# Designing a nanobody against an Acidobacteriota DUF465 domain-containing protein

Target sequence: MKSAYERALEKLESSGIAAPQQDALDEDQRRRIEDERSRHQAKVAELEILHRKNLSADPAKRHQEEENYRAEKRRLSDRLESKIERIRRGD

Starting nanobody, numbered sequentially along the chain: QVQLQESGGGLVQAGGSLRLSCAASGRTSSIYVMGWFRQAPGKEREFVATVNREDGNTVYADFVKGRFTLSRDNAKNMVYLQMNSLKPEDTAVYYCGASRLSILLFDEDDVDYWGQGTQVTVSS

In silico complex, binder last:
Amino acid sequence: MKSAYERALEKLESSGIAAPQQDALDEDQRRRIEDERSRHQAKVAELEILHRKNLSADPAKRHQEEENYRAEKRRLSDRLESKIERIRRGD
Amino acid sequence: QVQLQESGGGLVQAGGSLRLSCAASGRTSSIYVMGWFRQAPGKEREFVATVNREDGNTVYADFVKGRFTLSRDNAKNMVYLQMNSLKPEDTAVYYCGASRLSILLFDEDDVDYWGQGTQVTVSS
Repeated sequence: MKSAYERALEKLESSGIAAPQQDALDEDQRRRIEDERSRHQAKVAELEILHRKNLSADPAKRHQEEENYRAEKRRLSDRLESKIERIRRGD
Repeated sequence: QVQLQESGGGLVQAGGSLRLSCAASGRTSSIYVMGWFRQAPGKEREFVATVNREDGNTVYADFVKGRFTLSRDNAKNMVYLQMNSLKPEDTAVYYCGASRLSILLFDEDDVDYWGQGTQVTVSS
């Protein structure tokens, strides 16, 4: 499914408004983005395994682990978006 | 907030050994993974090895092929890289890295703190 951003670009192009061609991806950029998404999924999978291993019957330790898990998952997601943005810009 | 200091680099003949050390200081309780990267002249920095400080699990780059061993001493906030059977292509600046992420499958962008690096030179 296309993102809302990608749907907006298609609307601009179909309406005859010149879309920023710098947003078009070449084959190398698409491959690099797919590789980054794959690495991200592997990192999240590892994090999930570690999270389950680290859960504790002690409520204080369990709460801290859940907070750490949420923070790590958010950091991984933010880093993925940054990497994708850099690739789209041609960096 | 976290400082990393590498030591143990130097000049060694091919086939020789070196042991690199990395000391972490500061707010180290938030550091789950530590490891090593290296950068040869004119090349990008590349992954060498990481260890999870809680369980001791390690990941090594393919080129290591059993020649390097990463170990840790949590009481001293240290990690060590024992490098054996060194080759001229191992010549590089070796960087200690630390991450607040607990995963081992991480790359350069996932490193939160870097050391200044230590030079390893392997002569033929």

All structures and binding effects described here were computed rather than measured.

## Round 1: S102R/L105N

Predicted affinity increased with S102R/L105N, both in the binder's CDR3 loop, and this design became the incumbent. S102 had hydrogen-bonded to target E72. The longer, positively charged arginine kept the backbone hydrogen bond and formed salt bridges with target E65 and E72. N105 preserved leucine's backbone hydrogen bond to target E46 and also packed against K43. Charge pairing plausibly helped, although neither swap was tested alone.

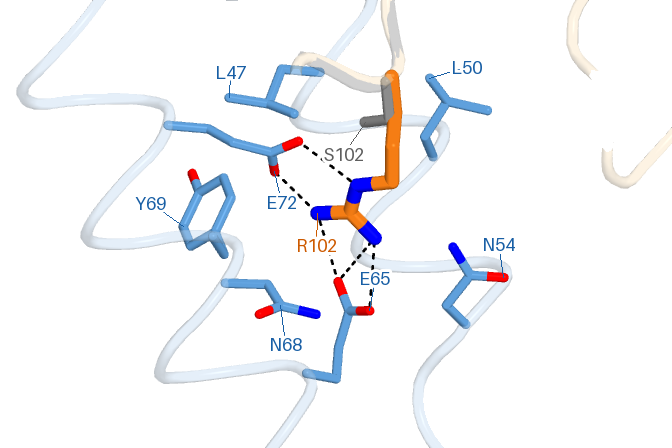
S102R near target E65 and E72, with the old side chain gray, the new one orange and target residues blue. Here and below, any dashes link polar atoms that lie close in one sampled model; some don't hold up in repeat predictions, and the text doesn't count them.

## Round 2: D107Q/D109Y

The predicted effect of D107Q/D109Y was negative, so the incumbent stayed. In CDR3, D107 had formed salt bridges with target K43 and K83, and D109 with R86. Q107 only rested against target R39, while Y109 hydrogen-bonded to E36 and K43. These neutral contacts apparently could not replace acidic side chains on such a basic surface.

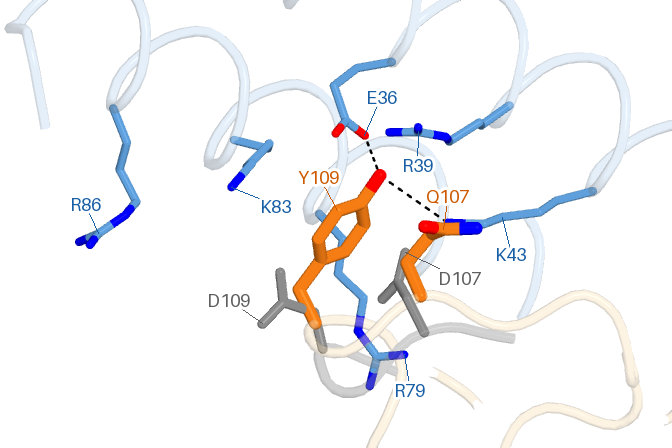
D107Q/D109Y with target E36, R39, K43, K83 and R86.

## Round 3: L101F/N105D

L101F/N105D lowered predicted affinity and was discarded. In CDR3, F101 kept leucine's packing against target E72 and R75 and also reached L76. D105 retained asparagine's contacts but put a negative charge beside target E46. That repulsion may have outweighed any benefit from the larger ring.

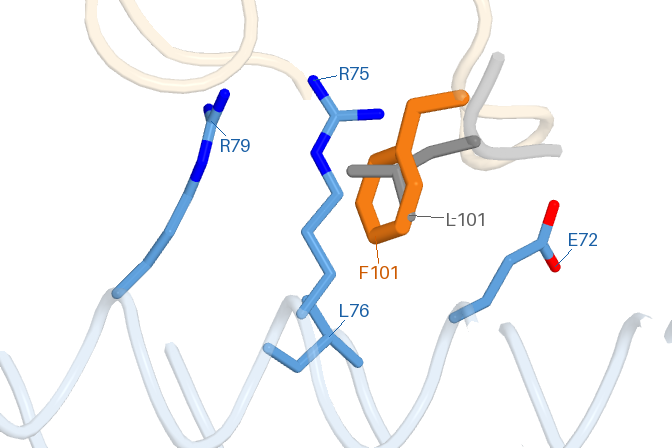
L101F with target E72, R75, L76 and R79.

## Round 4: L101A/I103F

Predicted affinity also decreased with L101A/I103F, leaving the incumbent in place. The short A101 scarcely reached target E72 and R75. Further along CDR3, I103 had packed against target K43, E46 and L47, and phenylalanine traded L47 for L76. Binder R102 lost its bonds to target E72, suggesting that its neighbors help position it.

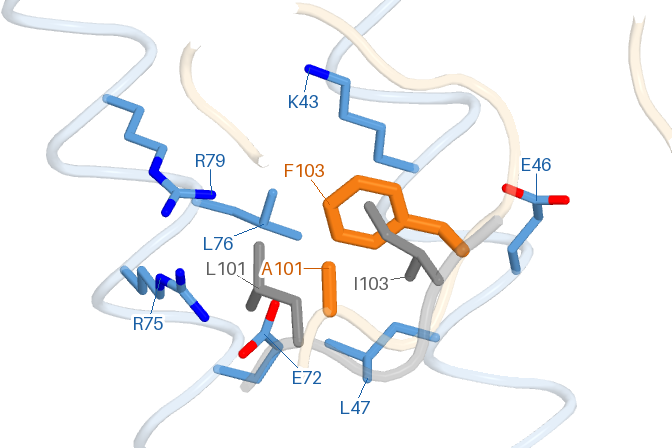
L101A/I103F with target K43, E46, L47, E72, R75 and L76.

## Round 5: D107E

D107E left predicted affinity essentially unchanged and was not adopted. Glutamate kept the salt bridges to target K43 and K83 and added one to R39, but it also approached the negatively charged E36. Attraction and repulsion may have canceled.

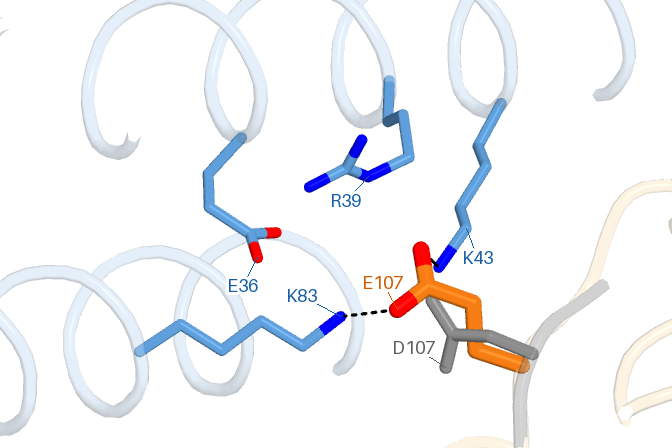
D107E with target E36, R39, K43 and K83.

## Round 6: I103P/N105D

For I103P/N105D the predicted effect was negative, and the incumbent remained. Proline still packed against target E46 and L47 but no longer K43, and D105 lost its backbone hydrogen bond to E46. Binder D107 also exchanged target K43 for R39. Proline restricts the backbone, which could have disturbed this stretch of the loop.

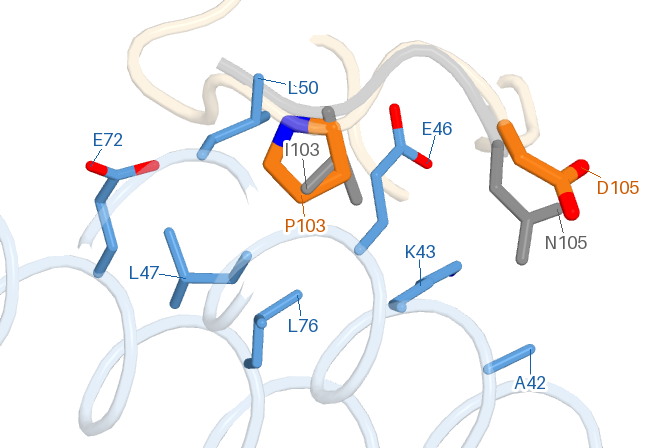
I103P/N105D with target K43, E46 and L47.

## Round 7: L101P/D109G

L101P/D109G decreased predicted affinity and was set aside. P101 left target E72 and R75 for L50 and N68. G109 made a backbone hydrogen bond to target R75, but without a side chain it lost aspartate's packing on K83 and salt bridge to R86. Stiffening one position while loosening another probably reshaped CDR3.

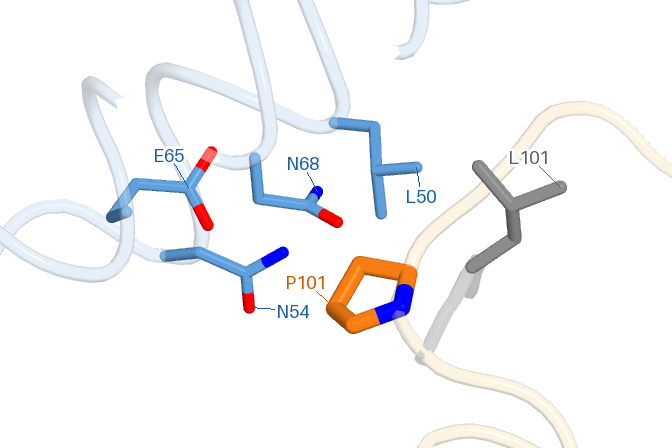
L101P with target L50, N54, E65 and N68, the old binder overlaid on the new pose.

## Round 8: E54L

The predicted effect of E54L, in the binder's CDR2, was neutral, and the incumbent was kept. Neither glutamate nor leucine made a lasting contact with the target, which likely explains why removing the charge mattered little.

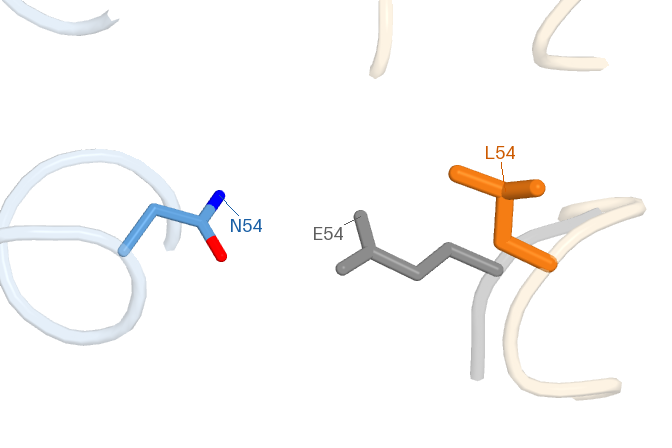
Binder swap E54L with target N54.

## Round 9: I103T/D107P

Predicted affinity fell sharply with I103T/D107P, which was rejected. No reliable binding pose emerged, so new contacts could not be assigned. The swaps removed a hydrophobic side chain beside target L47 and the acid that paired with K43 and K83, and either loss could have contributed.

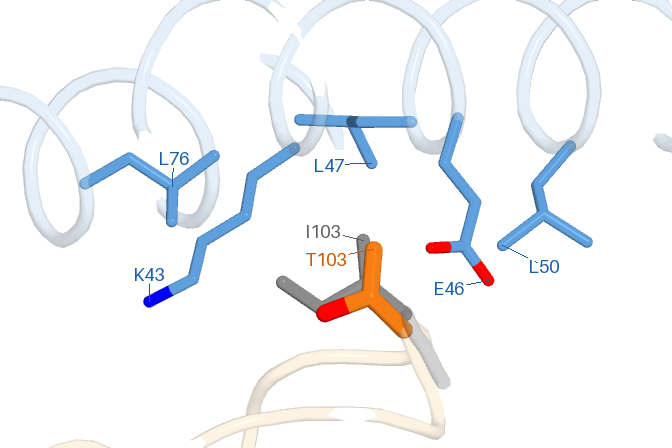
I103T with target K43, E46, L47 and L76.

## Round 10: R102N

R102N had a negative predicted effect, so arginine stayed. The shorter, neutral asparagine only grazed target L47, L50, N54 and E72, giving up the salt bridges to E65 and E72. This lone swap showed that arginine mattered in the prediction, probably through both reach and charge.

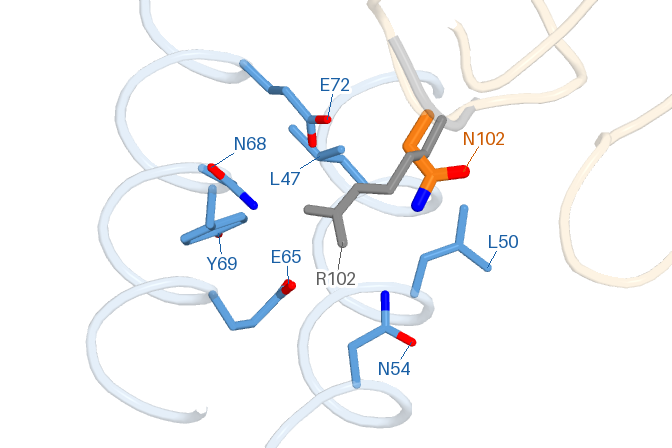
R102N with target L50, N54, E65 and E72.

## Round 11: Y32N/D110Y

With Y32N/D110Y, predicted affinity increased, and both swaps entered the new incumbent. Position 32, in CDR1, had no persistent target contact before or after. In CDR3, D110 had formed a salt bridge with target K43, whereas Y110 packed against K43, L76 and R79 and made a backbone hydrogen bond to R75. Binder I103 gained target L76 as well. An aromatic ring suits leucine and the long carbon stems of lysine and arginine, making Y110 the likelier contributor, though it was not isolated.

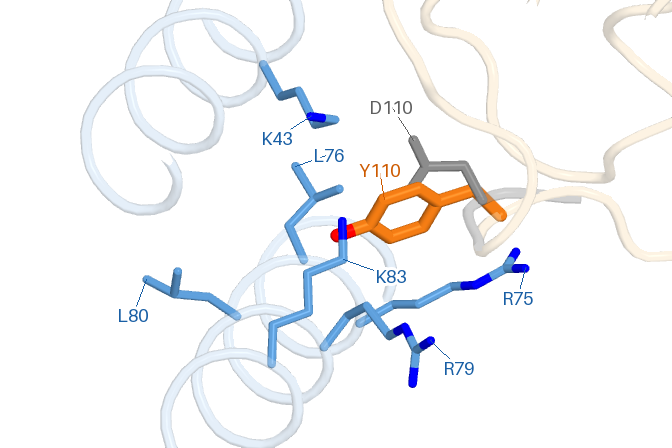
D110Y with target K43, R75, L76 and R79.

## Round 12: R102K/D112G

R102K/D112G caused a large decrease in predicted affinity and was dropped. Although still positive, K102 lost the salt bridges to target E65 and E72 and merely brushed L50 and N54. G112, late in CDR3, lacked aspartate's salt bridge to target R75. The pose shifted, and binder L101 and I103 lost packing, suggesting that one or both original residues held the loop in place.

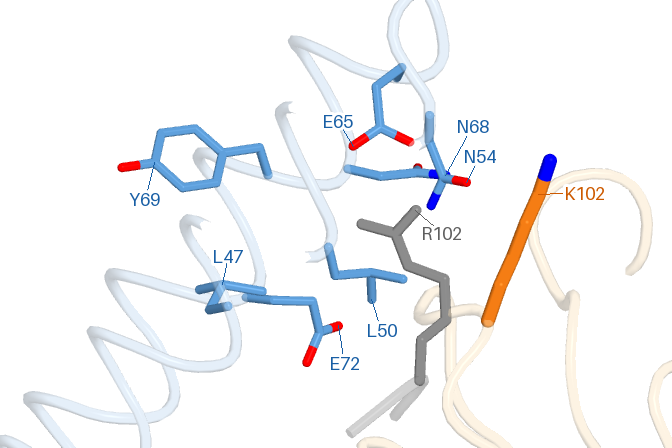
R102K with target L50, N54, E65 and E72.

## Round 13: N105E/D107I

The predicted effect of N105E/D107I was strongly negative, and the incumbent stood. The complex could not be modeled with confidence. Judging from the old contacts, E105 may have brought like charge toward target E46, while isoleucine could not replace D107's salt bridges to K43 and K83.

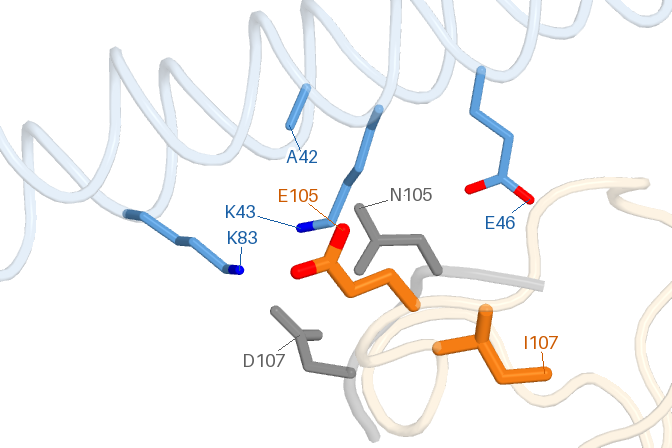
N105E/D107I with target K43, E46 and K83.

## Round 14: L104H/D109A

L104H/D109A greatly reduced predicted affinity and was not kept. Again there was no dependable pose. In the incumbent, CDR3 residue L104 bonded to target E46 through its backbone, and D109 packed against R79 and formed a salt bridge with K83. Losing that charge or disturbing the backbone could account for the result.

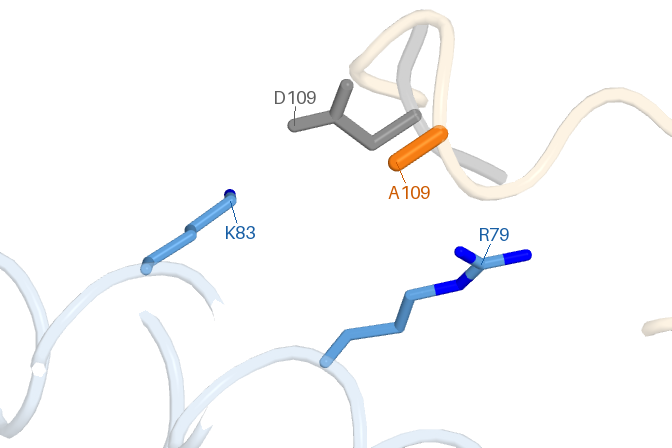
D109A with target R79 and K83.

## Round 15: F106V

F106V had a positive predicted effect and became part of the incumbent. This CDR3 phenylalanine had only skimmed target K43, and valine made no stable contact, so direct contacts did not explain the gain. Binder Y110, however, acquired a hydrogen bond to the backbone of target L76. The smaller side chain may have let the loop settle more favorably.

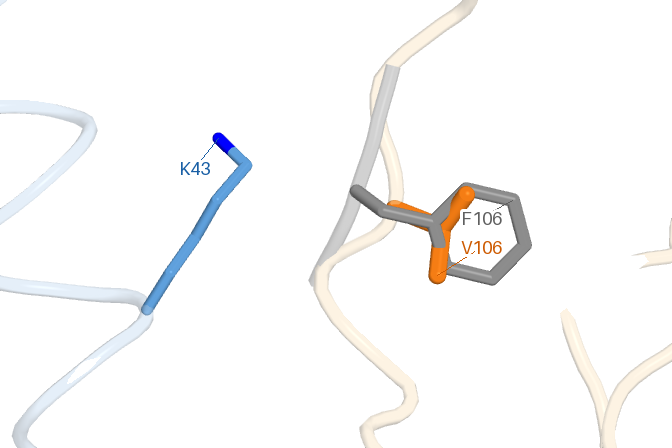
F106V with target K43.

## Round 16: D107Y

Predicted affinity decreased steeply with D107Y, so aspartate was retained. Tyrosine packed against target K43 but could not form the salt bridges to K43 and K83, and binder Y110 lost its hydrogen bond to target L76. With glutamate tolerated in round 5, this lone swap pointed to a need for negative charge.

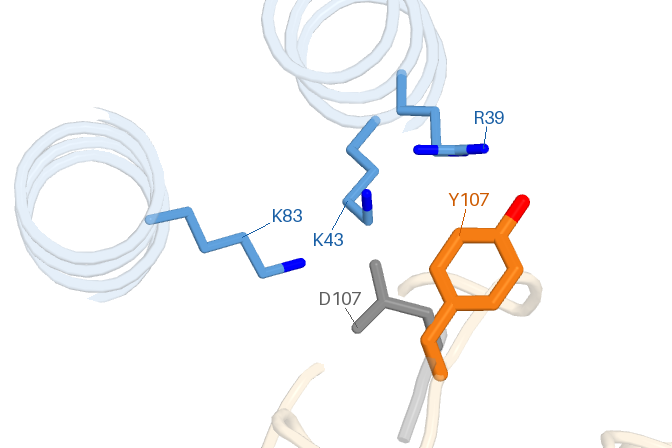
D107Y with target R39, K43 and K83.

## Round 17: Y110V/D112E

Y110V/D112E had a large negative predicted effect and was discarded. V110 touched only target K43, losing tyrosine's packing and hydrogen bonds around R75, L76 and R79. E112 kept its charge yet hardly contacted target R75, suggesting that side-chain length mattered too. The swaps' separate costs remained unknown.

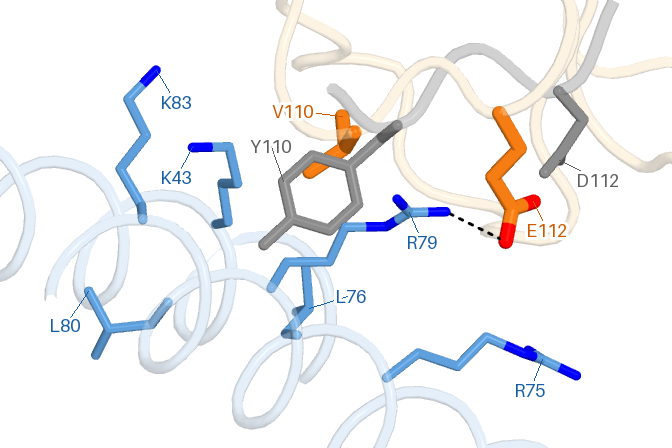
Y110V/D112E with target K43, R75, L76 and R79.

## Round 18: I103L

I103L decreased predicted affinity, and the incumbent was unchanged. Leucine packed against the same target residues, K43, E46, L47 and L76, but binder Y110 lost its hydrogen bond to L76. Isoleucine branches closer to the backbone, and that shape may have supported the surrounding loop better.

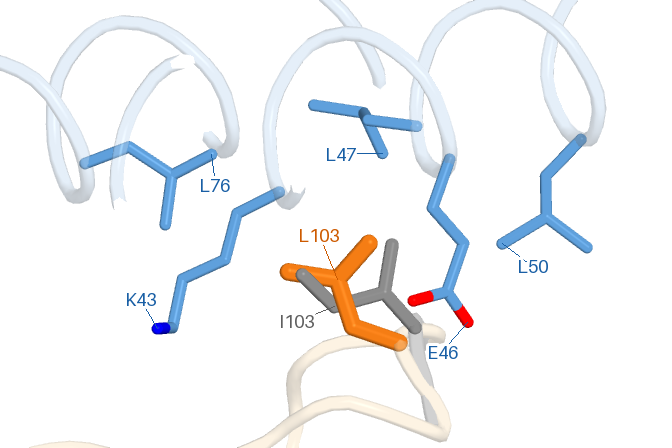
I103L with target K43, E46, L47 and L76.

## The final design

The best design was the incumbent from round 15, carrying Y32N/S102R/L105N/F106V/D110Y. Its predicted affinity was far higher than that of the starting nanobody, and its interface was modeled with moderate confidence.

Final sequence: QVQLQESGGGLVQAGGSLRLSCAASGRTSSINVMGWFRQAPGKEREFVATVNREDGNTVYADFVKGRFTLSRDNAKNMVYLQMNSLKPEDTAVYYCGASRLRILNVDEDYVDYWGQGTQVTVSS

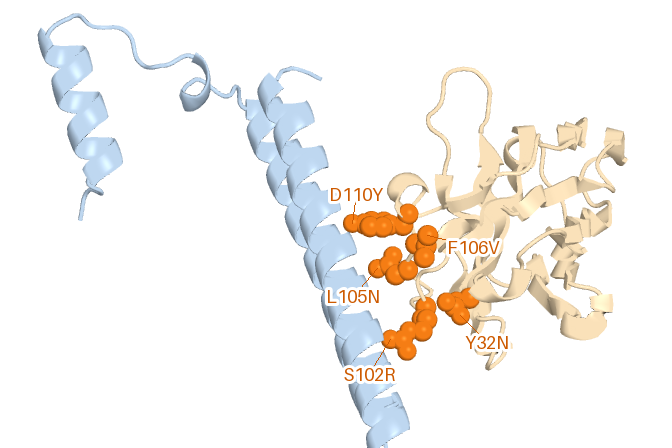
The final complex, with the target pale blue, the binder pale orange and side chains changed from the start as orange spheres.

## What this target wants from a binder

The predictions favored a CDR3 that matched the charges along the target's helices: arginine at binder position 102 for target E65 and E72, an acid at 107 for K43 and K83, and aspartates at 109 and 112 for K83 and R75. Outside CDR3, binder D55 paired with target K53 but was never varied.

For packing, they favored binder L101 against target E72 and R75, I103 against L47 and L76, and Y110 among K43, L76 and R79. The backbones of binder L104 and N105 bonded to target E46, and valine was preferred to phenylalanine at 106.

The predictions disfavored losing the acid at 107 and replacing R102 or I103, even with leucine at 103. Acids at 105, prolines or glycines in CDR3, and a small residue at 110 also accompanied predicted losses, although only in paired swaps.